The target is phage major tail protein 2 from Sphingomonas.

Target sequence: MATERGADWRIEVKGTGDDYDPIGGEISFDWSRSSNEIDESTKDDGQYGSTSFGQQKITFRVNGNVKLPDPGLSAIASVSKASPPETIIRVTKGAIVKYEGPVAVGNFSSTHPKDGPVTYTFDMANKGAPTVDNFAAAA

Starting binder, a minibinder: SRERHIRILKEALRNVPPDAPQYNILFLNLVAAGDAESVRSIARSYPEIVERNREYLREYFPELVQ

Backbone model:
Amino acid sequence: MATERGADWRIEVKGTGDDYDPIGGEISFDWSRSSNEIDESTKDDGQYGSTSFGQQKITFRVNGNVKLPDPGLSAIASVSKASPPETIIRVTKGAIVKYEGPVAVGNFSSTHPKDGPVTYTFDMANKGAPTVDNFAAAA
Amino acid sequence: SRERHIRILKEALRNVPPDAPQYNILFLNLVAAGDAESVRSIARSYPEIVERNREYLREYFPELVQ
């Protein structure tokens, strides 16, 4: 099978102890990576400079419909009001861990339409290096 | 367990303002977990949350909605 399906991928939040709680229901998320540009030019380099890339920033933008009970989502809601608003997450496909590491949680919101499901959104950003960072990992 | 989830929810609800979006999500988890005493107490103290979630509450706590 050549096409990855979004429904096979899950975000899990570390609970108490060593267990992870998946965020339940219909989850959709974007996984993004960016890098800082580093100017290594000197005055002696002339007209053309030199560029390299430094620290990476990894972000996740998450949204979904609320389906309860959902211990993973409740953990995110609680953490987003904590000080600091930090936790450890995994991104998994079945048993395969594609990302694991500490993140900061922010921009939590929900919608409550008269007709239709309650929805949620939130953002996460890495807090230092992940312990696993392998988008293409396979069994 | 359900009991552990309820304890965590009640602790979190003490630390989140009732007008924060996190509060509504935590409240709905508490409703689904079935802590009737806490749900009724919150409904009395913050009636807007009842109106906001009346369809969900009608299924689980019909006495709180009309």

Every structure and every binding outcome described here is computed by prediction; none has been measured in a laboratory.

Scored against the starting design, which serves as the first reference: Gln22Glu. Verdict: a predicted gain. Position 22 lies on the binder's helix 2. The original glutamine packs against Ala77, Lys81 and Phe108 of the target and hydrogen-bonds to target Ser80. Glutamate keeps all of this and also packs on Ser80, while binder Asn29 picks up a hydrogen bond to target Ser74. Binder Ile25 loses its packing on target Ser110. A likely reason for the gain is charge: glutamate is negative, and the neighboring target Lys81 is positive. The glutamate variant becomes the reference.

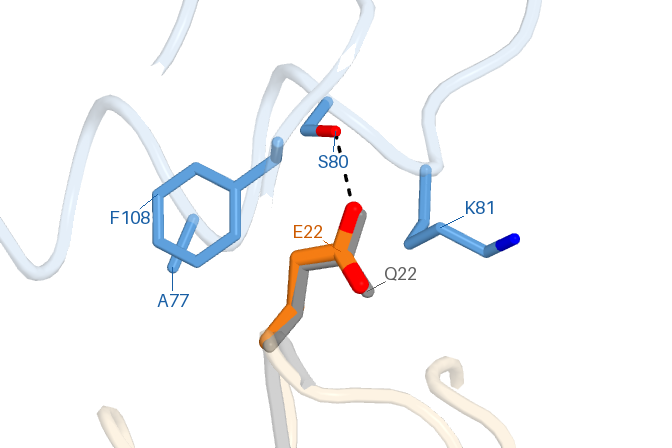
Close-up of Gln22Glu, with the old side chain in gray, the new one in orange and target residues Ala77, Ser80, Lys81 and Phe108 in blue. Dashes in these pictures mark polar contacts in a single prediction; some don't hold up in repeat predictions, and the text doesn't count them.

According to the prediction, Ala12Tyr/Ile25Ser makes the binder far worse at holding the target. Position 12 is on helix 1, where alanine rests against target Ser78. Position 25 is on helix 2, where isoleucine packs on target Leu73 and Phe108. With both substitutions in place, the model no longer settles on a trustworthy arrangement, so there are no new contacts to read. Serine is small and polar, which probably suits the greasy surroundings of Leu73 and Phe108 poorly, but the bulky tyrosine arrives at the same time and the two effects can't be separated. The reference stays as it was.

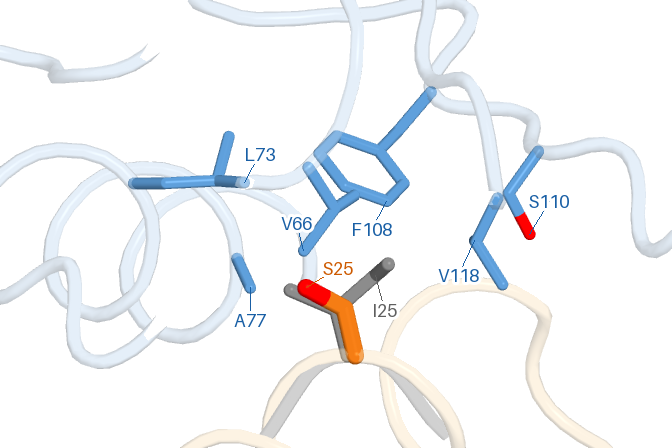
Close-up of Ile25Ser, laid onto the earlier design's pose, beside target residues Leu73, Ala77, Phe108 and Ser110.

Judged against the reference, the Ile25Leu variant's hold on the target is predicted to be much looser. This round changes helix 2 position 25 alone. Isoleucine packs on target Leu73 and Phe108; with leucine, the predicted complex loses its confidence. The two side chains are equally greasy and equal in atom count, differing only in where they branch. The spot may therefore be sensitive to side-chain shape, though the contacts don't show why the penalty is so large. The reference is unchanged.

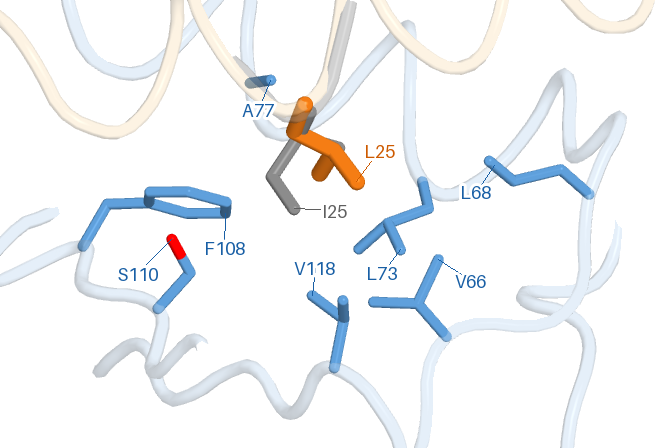
Close-up of Ile25Leu beside target residues Leu68, Leu73, Ala77 and Phe108.

Engineered into the reference, the His5Phe substitution is predicted to tighten binding to the target by a large margin. Position 5 is on helix 1. Histidine there packs on target Pro71 and hydrogen-bonds to target Ser74. Phenylalanine gives up the hydrogen bond and keeps the packing on Pro71. Elsewhere, binder Tyr56 on helix 4 gains packing on target Val66 and Pro117, along with a hydrogen bond from its side chain to the backbone of Val66. The likely reason is that a nonpolar aromatic ring is a better partner for a proline than the more polar histidine, and that this outweighs the lost hydrogen bond. The phenylalanine is carried forward in the new reference.

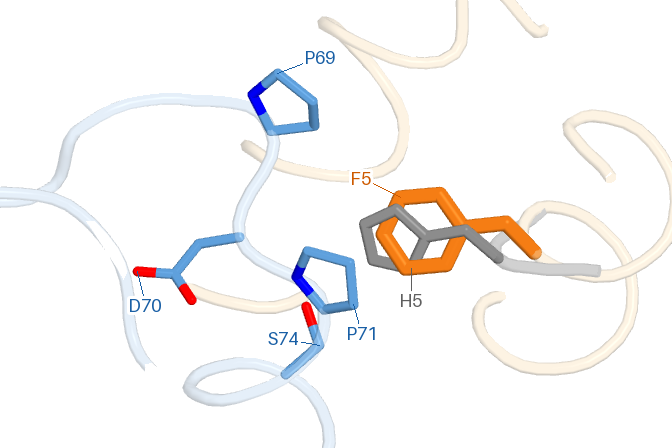
Close-up of His5Phe beside target residues Pro69, Asp70, Pro71 and Ser74.

With Arg4Ala/Leu9Gln introduced, the predicted affinity of the binder for the target falls sharply. Both positions are on helix 1. Arg4 hydrogen-bonds to target Thr16, and Leu9 makes only slight contact with target Ser74. The variant has no dependable predicted pose. Alanine has no polar group with which to replace arginine's hydrogen bond, which may account for part of the loss. The glutamine at position 9 comes along with it, however, so neither substitution can be blamed by itself. The reference is kept.

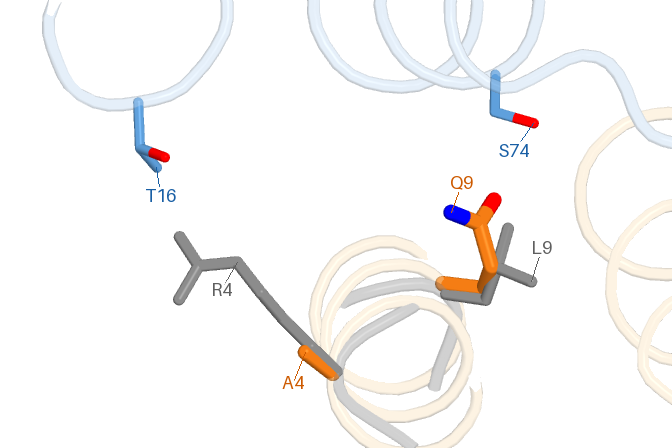
Close-up of Arg4Ala and Leu9Gln, laid onto the earlier design's pose, beside target residues Thr16 and Ser74.

As a result of Glu22Asp, much of the affinity toward the target is predicted to be lost. The glutamate on helix 2 packs on target Ala77, Ser80, Lys81 and Phe108 and hydrogen-bonds to Ser80. Aspartate carries the same negative charge on a side chain one carbon shorter, and the model cannot place the variant with confidence. Charge alone is evidently not enough in this prediction; the shorter reach is the probable culprit. Glutamate stays in the reference.

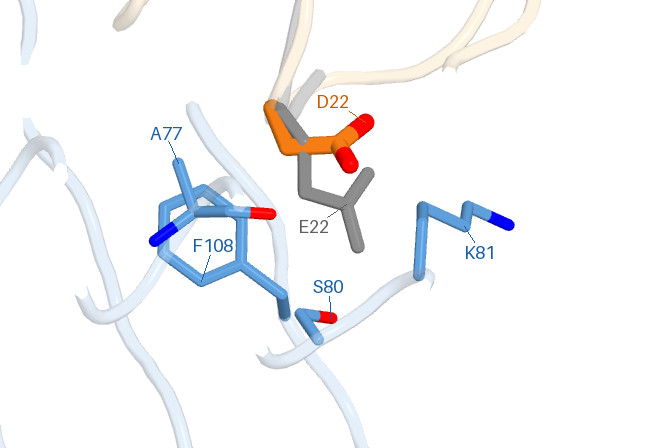
Close-up of Glu22Asp, laid onto the earlier design's pose, beside target residues Ala77, Ser80, Lys81 and Phe108.

Scored against the reference: Asn29Met/Tyr56Phe. Verdict: a large predicted loss. On helix 2, the side chain of Asn29 hydrogen-bonds to the backbone of target Asp70 and to target Ser74, and it packs on Leu68 and Asp70. On helix 4, the side chain of Tyr56 hydrogen-bonds to the backbone of target Val66 and Val118, and it packs on Val66, Leu68, Pro117 and Val118. No reliable pose survives the pair of changes. Methionine cannot make asparagine's hydrogen bonds, and phenylalanine lacks tyrosine's hydroxyl, so lost polar contacts are a reasonable explanation, with the share of each left open. The reference does not change.

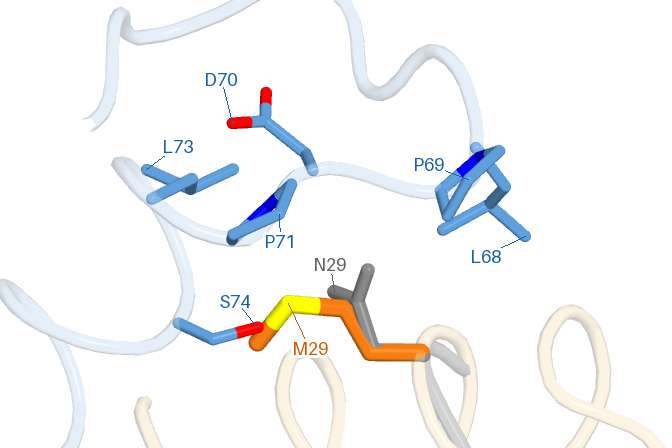
Close-up of Asn29Met, laid onto the earlier design's pose, beside target residues Leu68, Asp70, Pro71 and Ser74.

According to the prediction, Ile25Leu, now tried with Phe5 in the background, makes the binder far worse at holding the target. In this reference, Ile25 packs on target Leu73, Ala77 and Phe108. Leucine again leaves the model without a pose it can stand behind. The improved helix 1 does not rescue the substitution, which strengthens the inference that this site depends on side-chain shape as well as greasiness. Isoleucine remains in the reference.

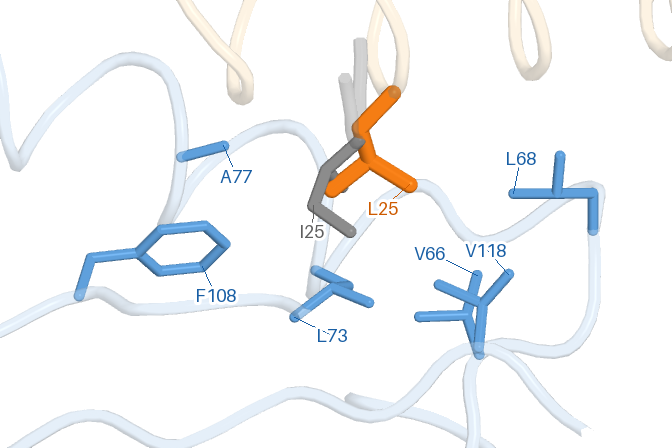
Close-up of Ile25Leu in the Phe5 background, beside target residues Leu68, Leu73, Ala77 and Phe108.

Judged against the reference, the Asn29Glu/Tyr60Val variant's hold on the target is predicted to be much looser. Asn29, on helix 2, has its hydrogen bonds to target Ser74 and the backbone of target Asp70. Tyr60, on helix 4, makes only marginal contact with target Leu68. The paired variant gives no confident complex. Glutamate would bring a negative charge close to the negative Asp70, a plausible source of trouble, although the loss of Tyr60 cannot be ruled out as a contributor. The reference holds.

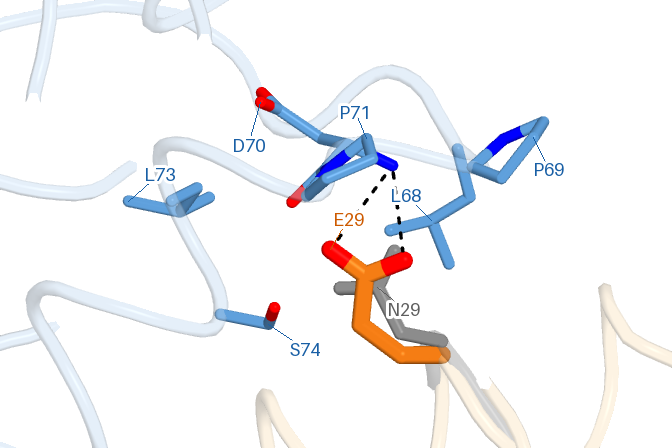
Close-up of Asn29Glu beside target residues Leu68, Asp70, Pro71 and Ser74.

Engineered into the reference, the Leu26Arg substitution is predicted to loosen binding to the target severely. Leu26 is on helix 2 and packs on target Ser74 and Ala77. With arginine there, the interface is no longer predicted with any certainty. Arginine is long and positively charged, and a snug contact with a small nonpolar residue such as Ala77 probably offers little to compensate for burying that charge. Leucine stays.

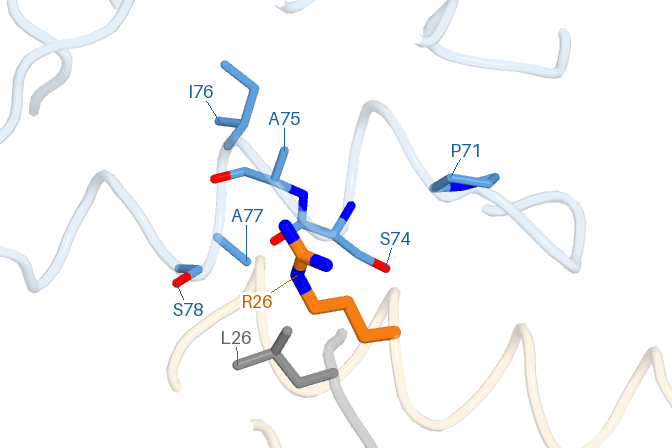
Close-up of Leu26Arg, laid onto the earlier design's pose, beside target residues Ser74, Ala77 and Ser78.

With Pro18Arg/Phe61Met introduced, the predicted affinity of the binder for the target rises. Both positions are in loops, and neither has a steady contact with the target before or after the change. The one difference at the interface is that binder Tyr60 now packs on target Leu68. Since neither new side chain touches the target, any benefit is probably indirect; the contacts don't reveal how it arises or which substitution supplies it. Both enter the new reference.

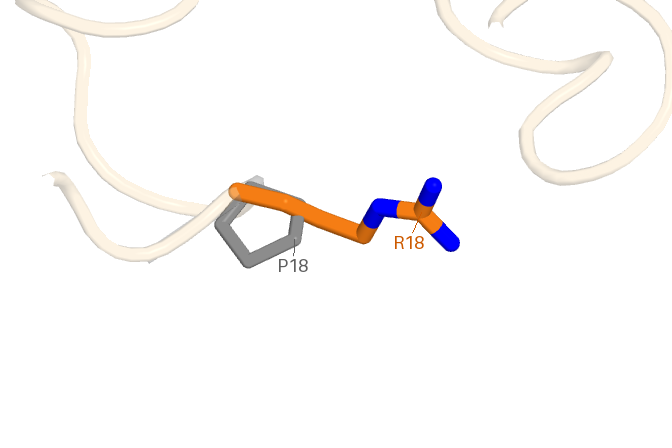
Close-up of Pro18Arg, with no target residue near enough to be drawn.

As a result of Asn29Trp, much of the affinity toward the target is predicted to be lost. Asn29 on helix 2 packs on target Asp70, and its side chain hydrogen-bonds to that residue's backbone and to Ser74. Tryptophan replaces a small polar group with a large, mostly nonpolar ring system, and no credible pose results. Its bulk is the likeliest obstacle at a spot that a compact asparagine already fits. The reference keeps asparagine.

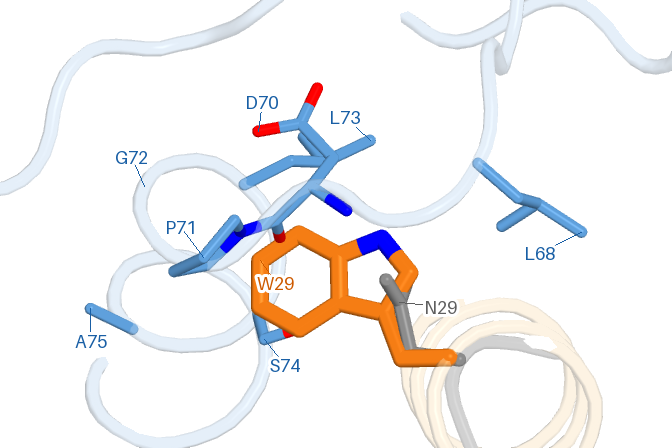
Close-up of Asn29Trp, laid onto the earlier design's pose, beside target residues Leu68, Asp70, Pro71 and Ser74.

Scored against the reference: Arg4Gln/Glu22Ala. Verdict: a large predicted loss. Here the new contacts can be read. On helix 1, Gln4 has no steady contact in place of arginine's hydrogen bond to target Thr16. On helix 2, Ala22 still packs on target Ala77 and Phe108 but loses Ser80, including the hydrogen bond, and Lys81. Binder Tyr56 also loses its packing on target Pro117. Alanine has neither the charge nor the length to engage Lys81, which may explain part of the drop, but the change at position 4 shares the responsibility. The reference stands.

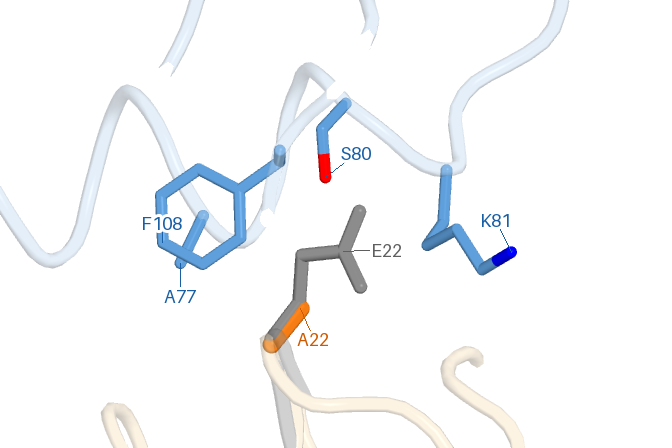
Close-up of Glu22Ala beside target residues Ala77, Ser80, Lys81 and Phe108.

According to the prediction, Ile25Val/Asn29Ser makes the binder far worse at holding the target. Both sites are on helix 2: Ile25 packs on target Leu73, Ala77 and Phe108, while Asn29 hydrogen-bonds to Ser74 and the backbone of Asp70. The variant's pose is not predicted confidently. Each new side chain keeps the general character of the old one but is smaller, so weaker filling and shorter reach are a sensible guess, without any way to divide the loss between them. The reference is retained.

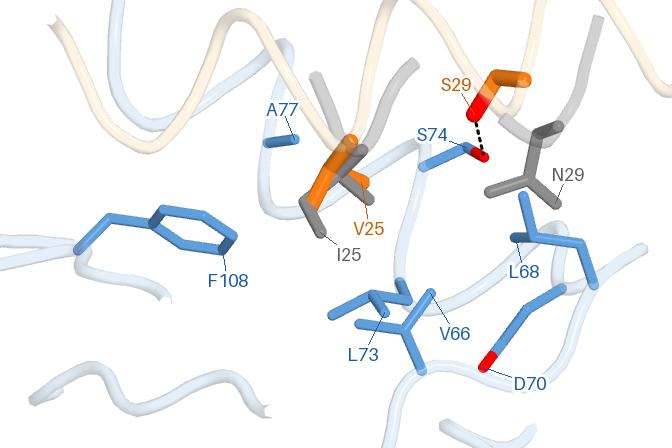
Close-up of Ile25Val and Asn29Ser beside target residues Leu73, Ser74, Asp70 and Phe108.

Judged against the reference, the Glu22Asp variant's hold on the target is predicted to be much looser. This round repeats an earlier substitution with Arg18 and Met61 now present. Glutamate still packs on target Ala77, Ser80, Lys81 and Phe108 and hydrogen-bonds to Ser80; aspartate again costs the model its confident pose. The repeat supports the inference that side-chain length matters here in addition to charge. Glutamate remains.

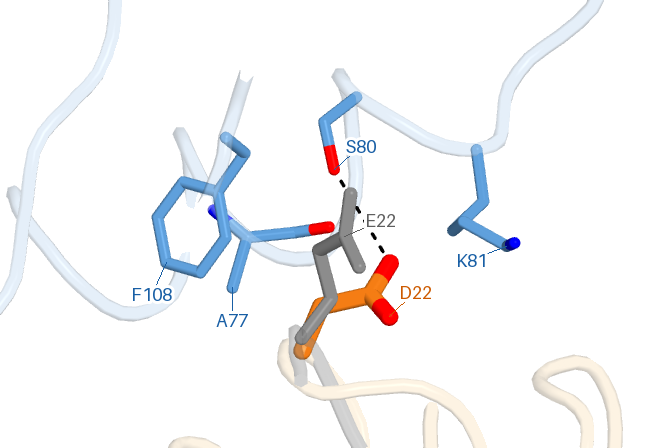
Close-up of Glu22Asp in the Arg18 and Met61 background, beside target residues Ala77, Ser80, Lys81 and Phe108.

Engineered into the reference, the Pro21Ser/Tyr56Val substitutions are predicted to tighten binding to the target. At the helix 2 site, Ser21 keeps proline's packing on target Phe108 and Ser109, and its side chain adds a hydrogen bond to the backbone of Ser110. On helix 4, Val56 gives up tyrosine's hydrogen bonds to the backbone of target Val66 and Val118 and retains only light contact with Leu68 and Val118. Elsewhere on helix 2, Ile25 gains packing on target Ser110, Leu28 on Val118 and Asn29 on Leu68. Serine's hydroxyl offers a polar contact that proline's side chain cannot, a possible reason for the gain, but the pair was tested only together. Both become part of the reference.

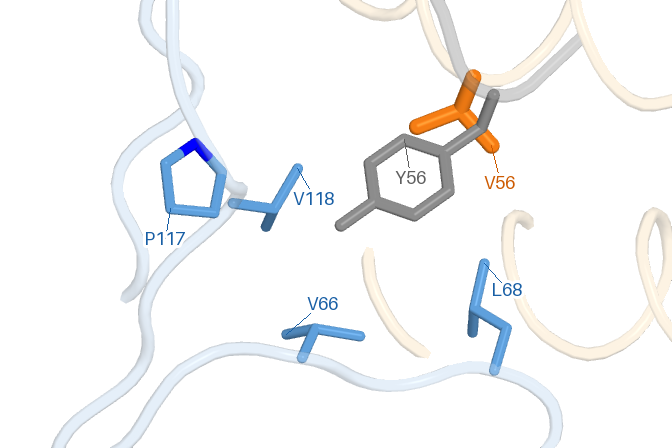
Close-up of Tyr56Val beside target residues Val66, Leu68, Pro117 and Val118.

With Ala12Val introduced, the predicted affinity of the binder for the target falls. On helix 1, Ala12 only grazes target Ser78, whereas the larger valine packs on it. Binder Ser21 also gains a hydrogen bond to target Ser110, while Asn29 loses its packing on target Leu68. The added bulk may disturb the fit slightly, but the contacts don't clearly explain the result; more contact at one residue is no guarantee of a better prediction. Alanine is kept.

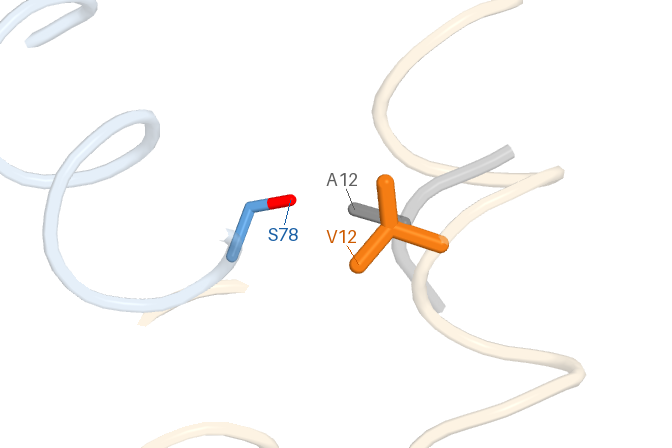
Close-up of Ala12Val beside target residue Ser78.

As a result of Asn29Gln, some affinity toward the target is predicted to be lost. Glutamine has the same amide group as asparagine on a side chain one carbon longer. It still hydrogen-bonds to the backbone of target Asp70, adds one to the backbone of Lys67, and packs on Leu68, Pro69 and Asp70, but the hydrogen bond to Ser74 disappears. Binder Phe5 gains packing on target Pro69, while Ser21 loses its hydrogen bond to the backbone of Ser110 and Ala32 its packing on Pro69. The extra length probably shifts the amide away from its best partners. Asparagine stays in the reference.

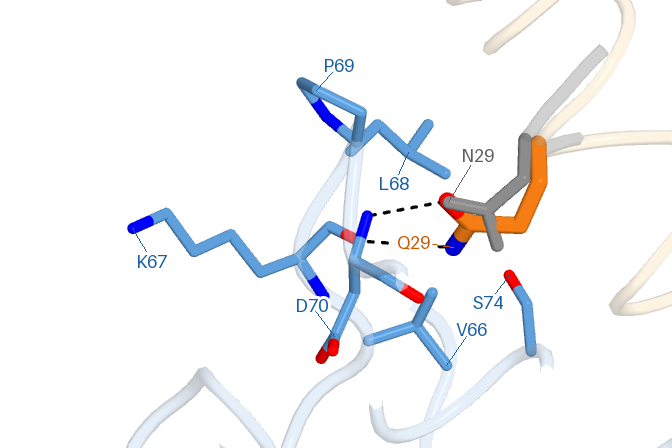
Close-up of Asn29Gln beside target residues Lys67, Leu68, Asp70 and Ser74.

Scored against the reference: Asn24His. Verdict: neutral, by prediction. Position 24 is on helix 2, and both asparagine and histidine pack on target His112. Binder Ser21 gains a hydrogen bond to target Ser110, while Arg52 on helix 4 loses its packing on His112. Both side chains are polar and of moderate size, which may be why the site accepts either. With no predicted advantage, the substitution is not carried forward.

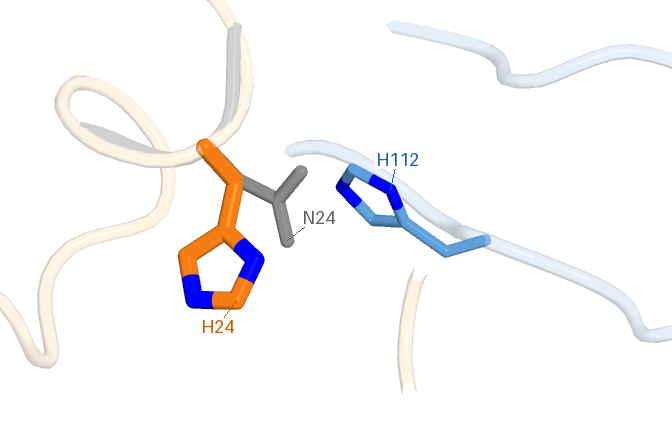
Close-up of Asn24His beside target residue His112.

The best design overall is the reference established by Pro21Ser/Tyr56Val. It combines His5Phe, Pro18Arg, Pro21Ser, Gln22Glu, Tyr56Val and Phe61Met, and its predicted binding is far better than that of the starting design.

Final binder: SRERFIRILKEALRNVPRDASEYNILFLNLVAAGDAESVRSIARSYPEIVERNREVLREYMPELVQ

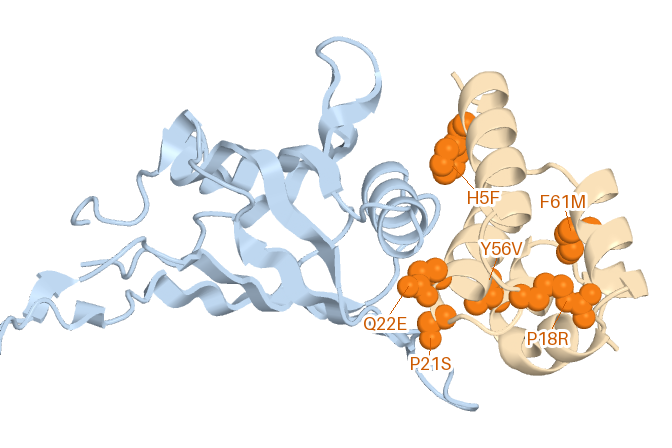
The whole final complex, with the target in pale blue, the binder in pale orange and the side chains that differ from the start shown as orange spheres.

Taken together, the predictions favor a binder whose helix 2 carries most of the interface. At position 22 they favor glutamate, long enough and negatively charged beside target Lys81 and Ser80; aspartate fails each time it is tried, and alanine fails in a pair. At position 25 they favor isoleucine against target Leu73, Ala77 and Phe108. Leucine alone is heavily penalized in two backgrounds, and serine and valine fare badly in combinations. Position 26 calls for a nonpolar side chain such as leucine, not a charged arginine.

Position 29 favors asparagine, compact and able to hydrogen-bond to target Ser74 and the backbone of Asp70. Glutamine costs some predicted affinity and tryptophan much more, while methionine, glutamate and serine appear only in losing pairs. On helix 1, an aromatic, nonpolar phenylalanine at position 5 suits target Pro71, and a small alanine at position 12 is preferred to valine. Arginine at position 4 looks worth keeping for target Thr16, though its replacements were never tested alone.

Other lessons are looser. Serine at position 21 and valine at 56 improve the prediction as a pair, as do arginine at 18 and methionine at 61, with no way to assign the credit within either pair. Position 24 tolerates asparagine or histidine near target His112. What to avoid, on these predictions, is shortening the glutamate, reshaping the isoleucine, placing charge or bulk where helix 2 fits closely, and assuming that an added contact must mean stronger binding.